# Substitutions in a minibinder against a DUF3047 domain-containing protein

The target was a DUF3047 domain-containing protein from Gammaproteobacteria.

Target sequence: MDLQKTPYLNWSWRIDKKLAISNEKTKRGDDFSARIYLIVKGSWAFWQTRAINYVWANNSRVNTAWANPFTGGNVIMVAARSANDQTKHRYTEKRNVLKDFKNYLGEDIRFIDGLAIMTDTYNSEGEALSYYADIYFSEQ

Starting binder: MEIILKNHNGSSIIIVEFKDGIVIISANGLKFILKAKNARVEAEQFPDGRLILKIDDKEDPFIYFIEYDPKTDKYIYKKKEKK

The two are predicted to dock like this:
Amino acid sequence: MDLQKTPYLNWSWRIDKKLAISNEKTKRGDDFSARIYLIVKGSWAFWQTRAINYVWANNSRVNTAWANPFTGGNVIMVAARSANDQTKHRYTEKRNVLKDFKNYLGEDIRFIDGLAIMTDTYNSEGEALSYYADIYFSEQ
Amino acid sequence: MEIILKNHNGSSIIIVEFKDGIVIISANGLKFILKAKNARVEAEQFPDGRLILKIDDKEDPFIYFIEYDPKTDKYIYKKKEKK
């Protein structure tokens, strides 16, 4: 995907249960029912390169951003959906990825090869269920 | 395309690659080539490392099931014809 042509990532998602996380910005609290990691062209070890993780936050408001607690500033977590939004309800997201890389990482990233979709309950007890749909890049 | 993740105290990762109207879905080292708008993927991960995948392309007459058993490091593949 060429971000100069189609900079907008669109997706819909839903979570069925919020995780009981007291501090999601820490290593111990890094559990999310839904998150999307963008794979930059040539960067298939995505945890080792500069990236954005769009998360459904447990504590944070939309557009809150923080450094990934495992990698430091190479990966920036961005709350694309907030802790106060409804479970069992489908929300549609639209993000300008070109601008987000510039704003959060100071990077002029042009090419995205794919994304990683993750559900993580490793530090929390219980079951997580997430749904993703309508994933595409667009000009507008 | 729909991706459903169910996680029992662990993590589930699905990698999606985009390529000219198709999508390549990777889960637990397996790769599946699907039409983007017709694909539905369900993944369920268990605490012992077992993984269950269900792959349903709307235009395919079959639903595919893949089960990974970490104790034997083996995969079981099944398909079920749609009504």
């Amino acid at each position: 995907m060429d971000l100069q042509k189609t900079p907008y990532l669109n997706w819909s998602w839903r979570i069925d249960k919020k995780l009981a996380i007291s501090n999601e910005k820490t290593k111990r609290g890094d559990d999310f029912s839904a998150r999307i990691y963008l794979i930059v062209k040539g960067s298939w070890a995505f945890w080792q390169t500069r990236a954005i993780n769009y998360v459904w936050a447990n504590n944070s408001r939309v557009n809150t951003a923080w450094a990934n607690p495992f990698t430091g500033g190479n990966v920036i977590m961005v709350a694309a959906r907030s802790a106060n939004d409804q479970t069992k309800h489908r929300y549609t997201e639209k993000r300008n990825v070109l601008k987000d890389f510039k704003n959060y990482l100071g990077e002029d990233i042009r090419f995205i090869d794919g994304l990683a979709i993750m559900t993580d309950t490793y530090n929390s007890e219980g079951e997580a269920l997430s749904y993703y749909a309508d994933i595409y890049f667009s000009e507008q | 395309m729909e991706i459903i993740l169910k996680n029992h105290n662990g993590s589930s990762i699905i990698i999606v690659e985009f390529k000219d109207g198709i999508v390549i879905i990777s889960a637990n080292g397996l790769k599946f080539i699907l039409k983007a708008k017709n694909a539905r993927v369900e993944a369920e991960q268990f605490p012992d490392g077992r993984l269950i995948l269900k792959i349903d392309d709307k235009e395919d007459p079959f639903i595919y099931f893949i089960e990974y058993d970490p104790k034997t490091d083996k995969y079981i593949y099944k398909k079920k014809e749609k009504k």

All structures and outcomes described here were predicted by computation, and none was measured in an experiment.

## The binder's paired strands

Design 1 changed Ser12 to Ile in the binder's second strand, where serine formed a backbone hydrogen bond with target Thr119. Predicted affinity increased, and this design became the parent, the basis for further substitutions. Isoleucine kept the bond and also packed against Thr119, although binder Val16 lost its packing with target Leu115. A β-branched side chain, which favors an extended backbone, may have steadied the strand.

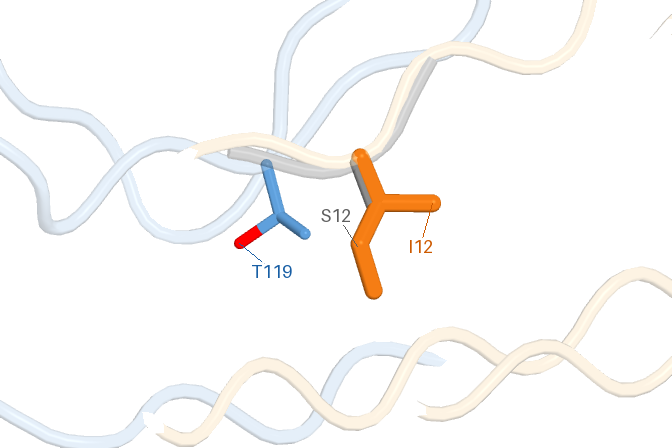
Ser12 to Ile beside target Thr119, with the old side chain in gray, the new one in orange and the target in blue. The close-ups each come from a single predicted structure, whose polar contacts are dashed; the text counts only contacts that most of the models share.

Design 2 combined Leu5 to Tyr, Asn7 to Ser, Glu17 to Phe and Phe18 to Trp. In the first strand, Leu5 lay against target Ile117, Met118, Thr119 and Tyr132, and Asn7 hydrogen-bonded to target Thr119, Thr121 and Ala128. In the second, Glu17 grazed target Asp113 and Gly114, while Phe18 rested on target Met1, Gly114, Leu115 and Phe137. The design ranked far worse than the parent. It could not be placed reliably on the target, so no contacts were available to explain the loss.

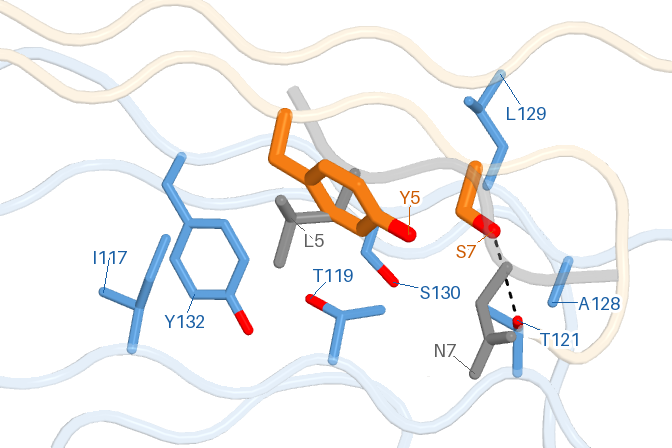
Leu5 to Tyr and Asn7 to Ser, with target Ile117, Thr119, Thr121, Ala128 and Tyr132.

Design 3 changed Ile14 to Phe at a second-strand position whose backbone paired with target Ile117. The substitution was predicted to weaken binding greatly and was not kept. The binder's position became uncertain. The ring may have been hard to accommodate among this parent's side chains.

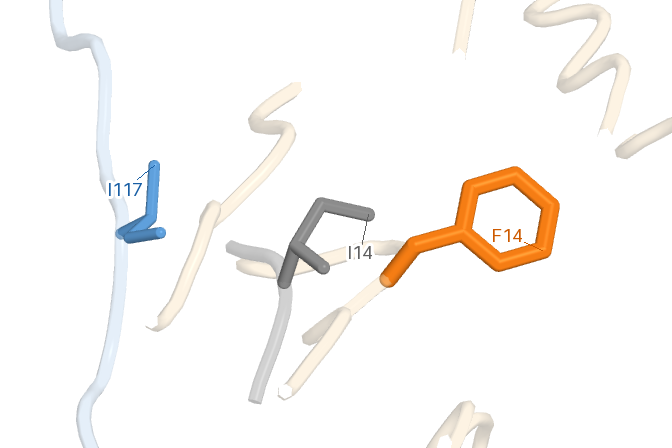
Ile14 to Phe beside target Ile117, with the variant overlaid on the parent's pose.

## Along target Leu115 to Thr121

Design 4 changed Val16 to Leu in the second strand, where valine met target Leu115 only through a backbone hydrogen bond. It was predicted to bind better and became the parent. Leucine added packing against Leu115, probably because its longer nonpolar side chain could reach farther. Binder Ile14 also gained packing with target Ile117, while binder Phe18 lost its contacts with target Asp113 and Gly114.

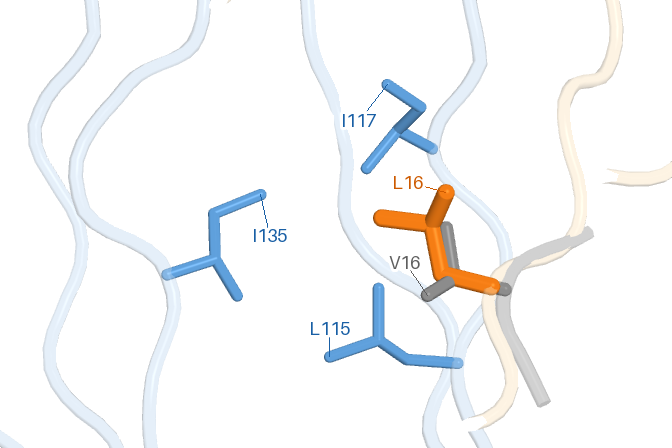
Val16 to Leu, with target Leu115, Ile117 and Ile135.

Design 5 changed Asn7 to Ser alone. Asparagine had packed against target Thr119 and hydrogen-bonded to its backbone, as well as to target Thr121 and Ala128. Predicted affinity was essentially unchanged, and the parent was retained. Serine preserved these contacts except the bond to Thr119, which therefore appeared dispensable.

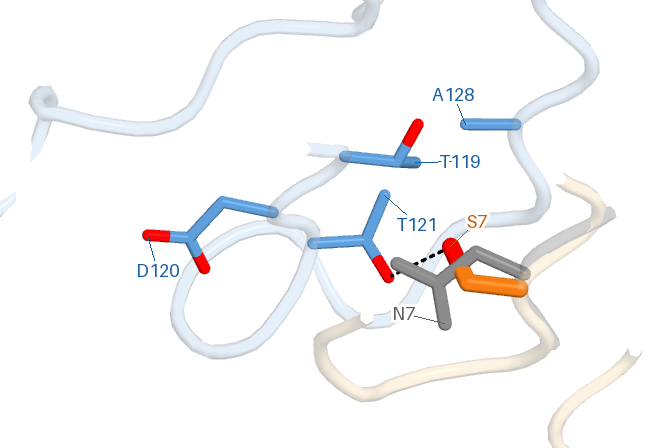
Asn7 to Ser, with target Thr119, Asp120, Thr121 and Ala128.

Design 6 combined Glu2 to Trp, Lys6 to Val, Ile14 to Leu and Glu17 to Asp. In the first strand, Glu2 had brushed target Tyr132 and Lys6 had leaned on target Leu129. In the second, Ile14 had paired with and packed against target Ile117, and Glu17 had only skimmed the surface. This design ranked far worse and was set aside. The binder adopted a different pose, in which none of the new residues touched the target consistently. The loss could not be assigned to any one substitution.

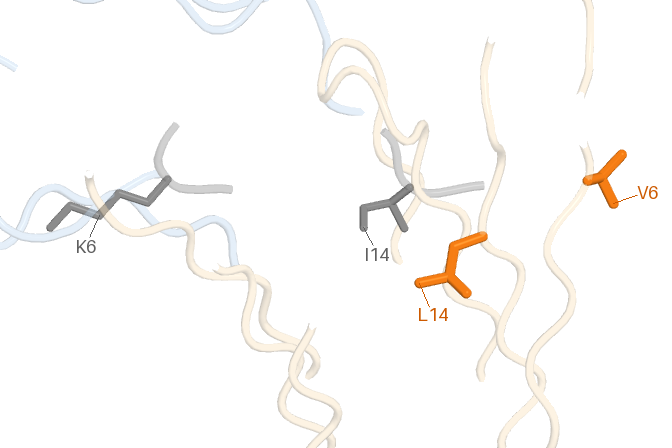
Ile14 to Leu and Lys6 to Val, with the parent overlaid on the variant's pose and no target residues drawn.

## The first strand and the turn

Design 7 changed Leu5 to Gln, replacing the side chain that sat among target Ile117, Met118, Thr119 and Tyr132. Predicted affinity decreased, so leucine stayed. Glutamine formed new hydrogen bonds to target Ser130 and the Ile117 backbone, but no longer packed against Met118 or Tyr132. In this setting, the bonds apparently did not repay the lost packing and the cost of removing an amide from water.

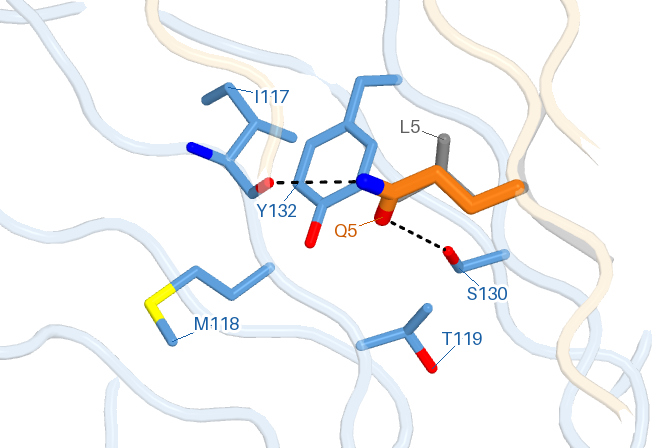
Leu5 to Gln, with target Ile117, Met118, Thr119, Ser130 and Tyr132.

Design 8 combined Glu2 to Leu, Asn7 to Asp, Gly10 to Asn and Phe18 to Tyr. Gly10, in the turn between the strands, had formed backbone hydrogen bonds with target Thr121 and Tyr122, close to the bonds made by Asn7. Glu2 had lightly touched target Tyr132, and Phe18 had packed against target Leu115 and Ile135. The design was predicted to bind much worse and was dropped. Its pose changed, leaving these positions without persistent target contacts. The turn may have needed glycine's flexibility, but that substitution was not tested alone.

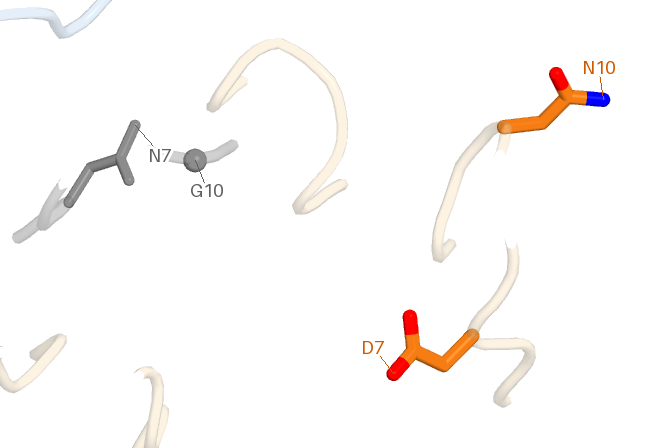
Asn7 to Asp and Gly10 to Asn, with the parent overlaid on the variant's pose and no target residues drawn.

Design 9 combined Leu5 to Phe, Lys6 to Arg, Ser11 to Pro and Phe18 to Met. Leu5 had occupied the patch around target Ile117 and Tyr132, Lys6 had touched target Leu129, Ser11 target Asp120, and Phe18 target Leu115 and Ile135. The combination ranked worse and was not carried forward. Arg6 gained a salt bridge to target Glu127 and Met18 kept the existing packing, but Phe5 lost contact with Tyr132. Binder Asn7, His8 and Asn9 also lost hydrogen bonds to the target, possibly because proline constrained the backbone just after the turn.

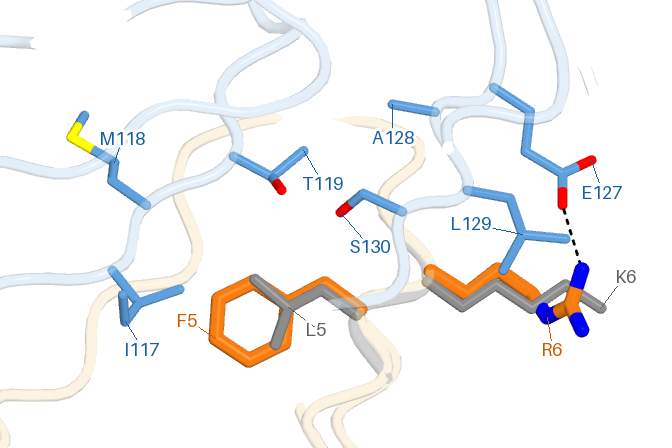
Leu5 to Phe and Lys6 to Arg, with target Ile117, Met118, Thr119, Glu127 and Leu129.

Design 10 changed Leu5 to Tyr alone, at the patch formed by target Ile117, Met118, Thr119 and Tyr132. Predicted affinity decreased sharply, and the parent stood. No reliable binding arrangement emerged. The large, polar-tipped ring probably fitted this site poorly, which could also have been enough to account for design 2.

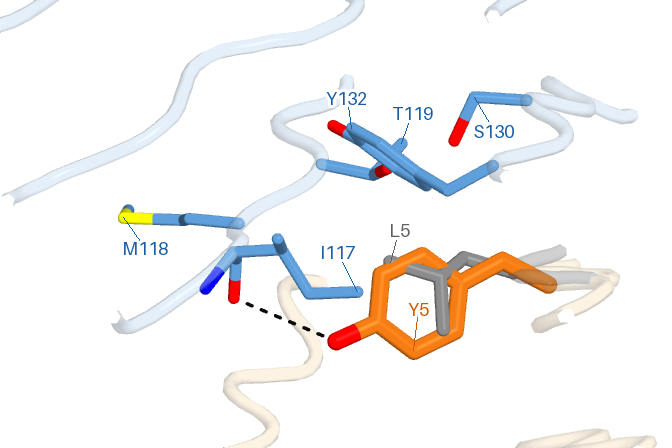
Leu5 to Tyr, with target Ile117, Met118, Thr119, Ser130 and Tyr132.

## The two faces of the second strand

Design 11 changed Leu16 to Thr, where leucine had both paired with and packed against target Leu115. The substitution was expected to hurt binding severely and was discarded. The binder shifted to another pose, with no stable contact from Thr16. Threonine is shorter and more polar than leucine, so this result and design 4 together suggested a need for nonpolar reach.

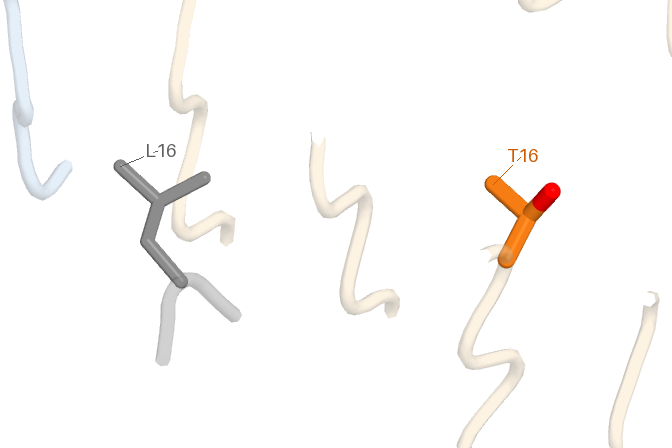
Leu16 to Thr, with the parent overlaid on the variant's pose and no target residues drawn.

Design 12 changed Ile15 to Phe on the strand's opposite face, where isoleucine made only glancing contact with target Ile39, Leu115 and Ala116. It ranked about level with the parent, which was kept. The ring packed against target Trp44 and Ala116, and the contacts did not explain why this brought no gain.

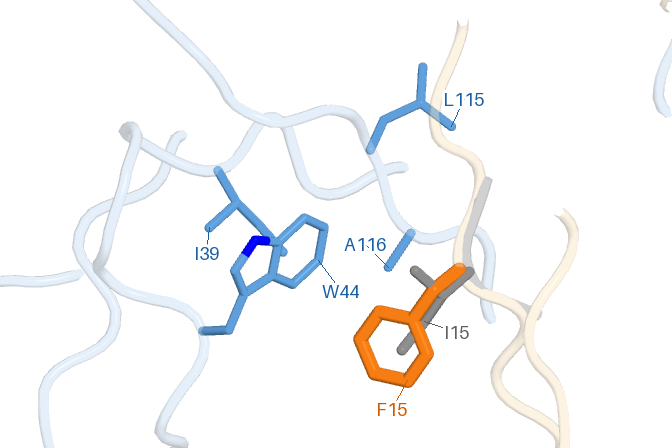
Ile15 to Phe, with target Ile39, Trp44, Leu115 and Ala116.

Design 13 changed Ile12 to Val, shortening the side chain that lay against target Thr119. Predicted binding stayed about the same, and isoleucine was retained. Valine kept the backbone hydrogen bond but lost the packing. The benefit in design 1 thus more likely came from the strand preference shared by isoleucine and valine than from that contact.

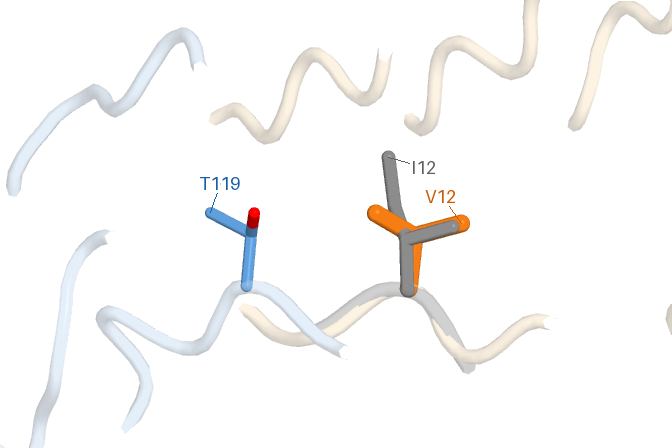
Ile12 to Val beside target Thr119.

## Both strands around target Ile117

Design 14 combined Asn7 to Ser, Ile14 to Phe, Ile15 to Phe and Phe18 to Leu. Asn7 had bonded to target Thr119, Thr121 and Ala128, and Ile15 had made only marginal contacts. Ile14 had packed against target Ile117, and Phe18 against target Leu115 and Ile135. The combination was predicted to strengthen binding and became the parent.

Ser7 kept the bonds to Thr121 and Ala128, and Phe14 and Leu18 kept their predecessors' partners. Binder Phe15 and Ile13 now packed against target Ala116, and binder Leu16 reached target Ile117. No single substitution could be credited: Ser7 and Phe15 had each been neutral alone, and Phe14 had ranked far worse in an earlier parent. Positions 14, 16 and 18 should share one face of the strand, so leucines at 16 and 18 may have let the ring at 14 fit.

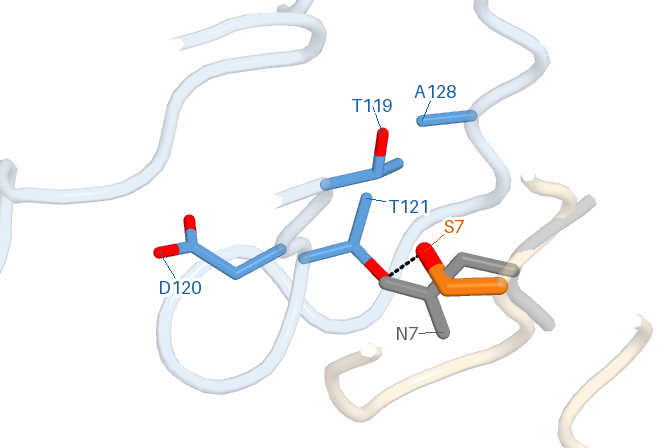
Asn7 to Ser, with target Thr119, Asp120, Thr121 and Ala128.

Design 15 combined Ile4 to Lys, Phe14 to Glu, Phe15 to Asp and Leu16 to Ala. Ile4, in the first strand, had rested on target Tyr131, while the other three had covered target Leu115, Ala116 and Ile117. The design ranked far worse and was not kept. The prediction gave no dependable placement for the binder. Replacing nonpolar side chains with charged or very small ones probably stripped away hydrophobic packing, although the individual effects were not separated.

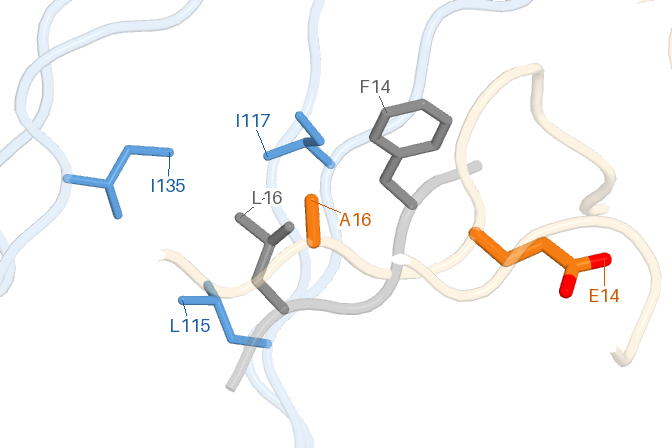
Leu16 to Ala and Phe14 to Glu, overlaid on the parent's pose, with target Leu115, Ile117 and Ile135.

Design 16 combined Leu5 to Gln, Ser7 to Ala, Ile13 to Tyr and Phe15 to Tyr. Leu5 had filled the patch around target Ile117 and Tyr132, and Ser7 had bonded to target Thr121 and Ala128. Ile13 had touched target Ala116 and Met118, and Phe15 also lay on Ala116. Predicted affinity was about the same, and the parent remained.

Unlike in design 7, Gln5 kept its packing with Tyr132 and hydrogen-bonded to target Thr119. Ala7 lost the bond to Thr121, but Tyr13 reached target Tyr37, Tyr15 bonded to the backbone of target Asp113, and binder Lys6 formed a salt bridge with target Glu127. Gains and losses may have cancelled.

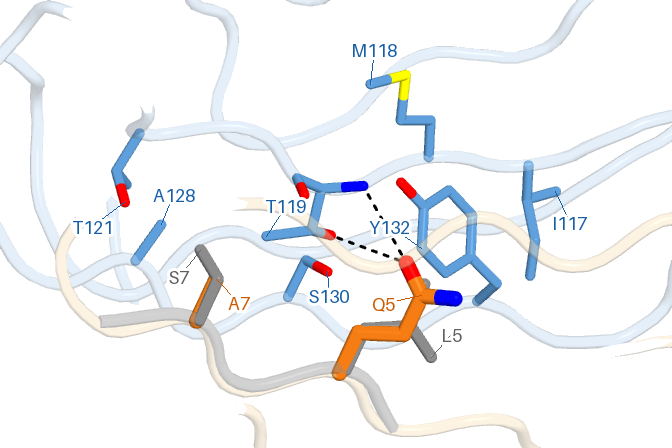
Leu5 to Gln and Ser7 to Ala, with target Ile117, Thr119, Thr121, Ala128 and Tyr132.

## The whole interface

Design 14 was the best overall, ranking far better than the starting binder and having a confidently predicted interface. It carried Asn7 to Ser, Ser12 to Ile, Ile14 to Phe, Ile15 to Phe, Val16 to Leu and Phe18 to Leu.

Final binder: MEIILKSHNGSIIFFLELKDGIVIISANGLKFILKAKNARVEAEQFPDGRLILKIDDKEDPFIYFIEYDPKTDKYIYKKKEKK

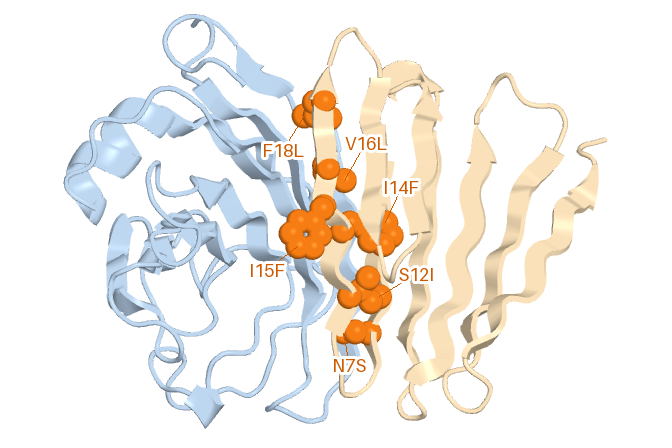
The final complex, with the target in pale blue, the binder in pale orange and side chains that differ from the start as orange spheres.

The predictions favored two binder strands paired backbone to backbone with the target, the first along target Ala128 to Tyr132 and the second along target Leu115 to Thr119, joined by a glycine-containing turn. The clearest side-chain preferences were for leucine at binder position 5, against target Ile117 to Thr119 and Tyr132, and leucine at binder position 16, against target Leu115. Binder position 12 favored a β-branched residue, either isoleucine or valine. Positions 14 and 18 suited nonpolar residues chosen together with their neighbors, since phenylalanine at 14 was favorable only within a combination. Positions 7 and 15 were more permissive.

The predictions disfavored tyrosine at binder position 5, glutamine there without accompanying changes, and a short polar residue at 16. With less certainty, because these substitutions came in groups, they also disfavored phenylalanine at 5, acidic residues at 14 and 15, replacement of Gly10 and proline at 11. Extra contacts did not reliably raise predicted affinity, and the best-ranked designs kept the strand pairing and its nonpolar packing intact.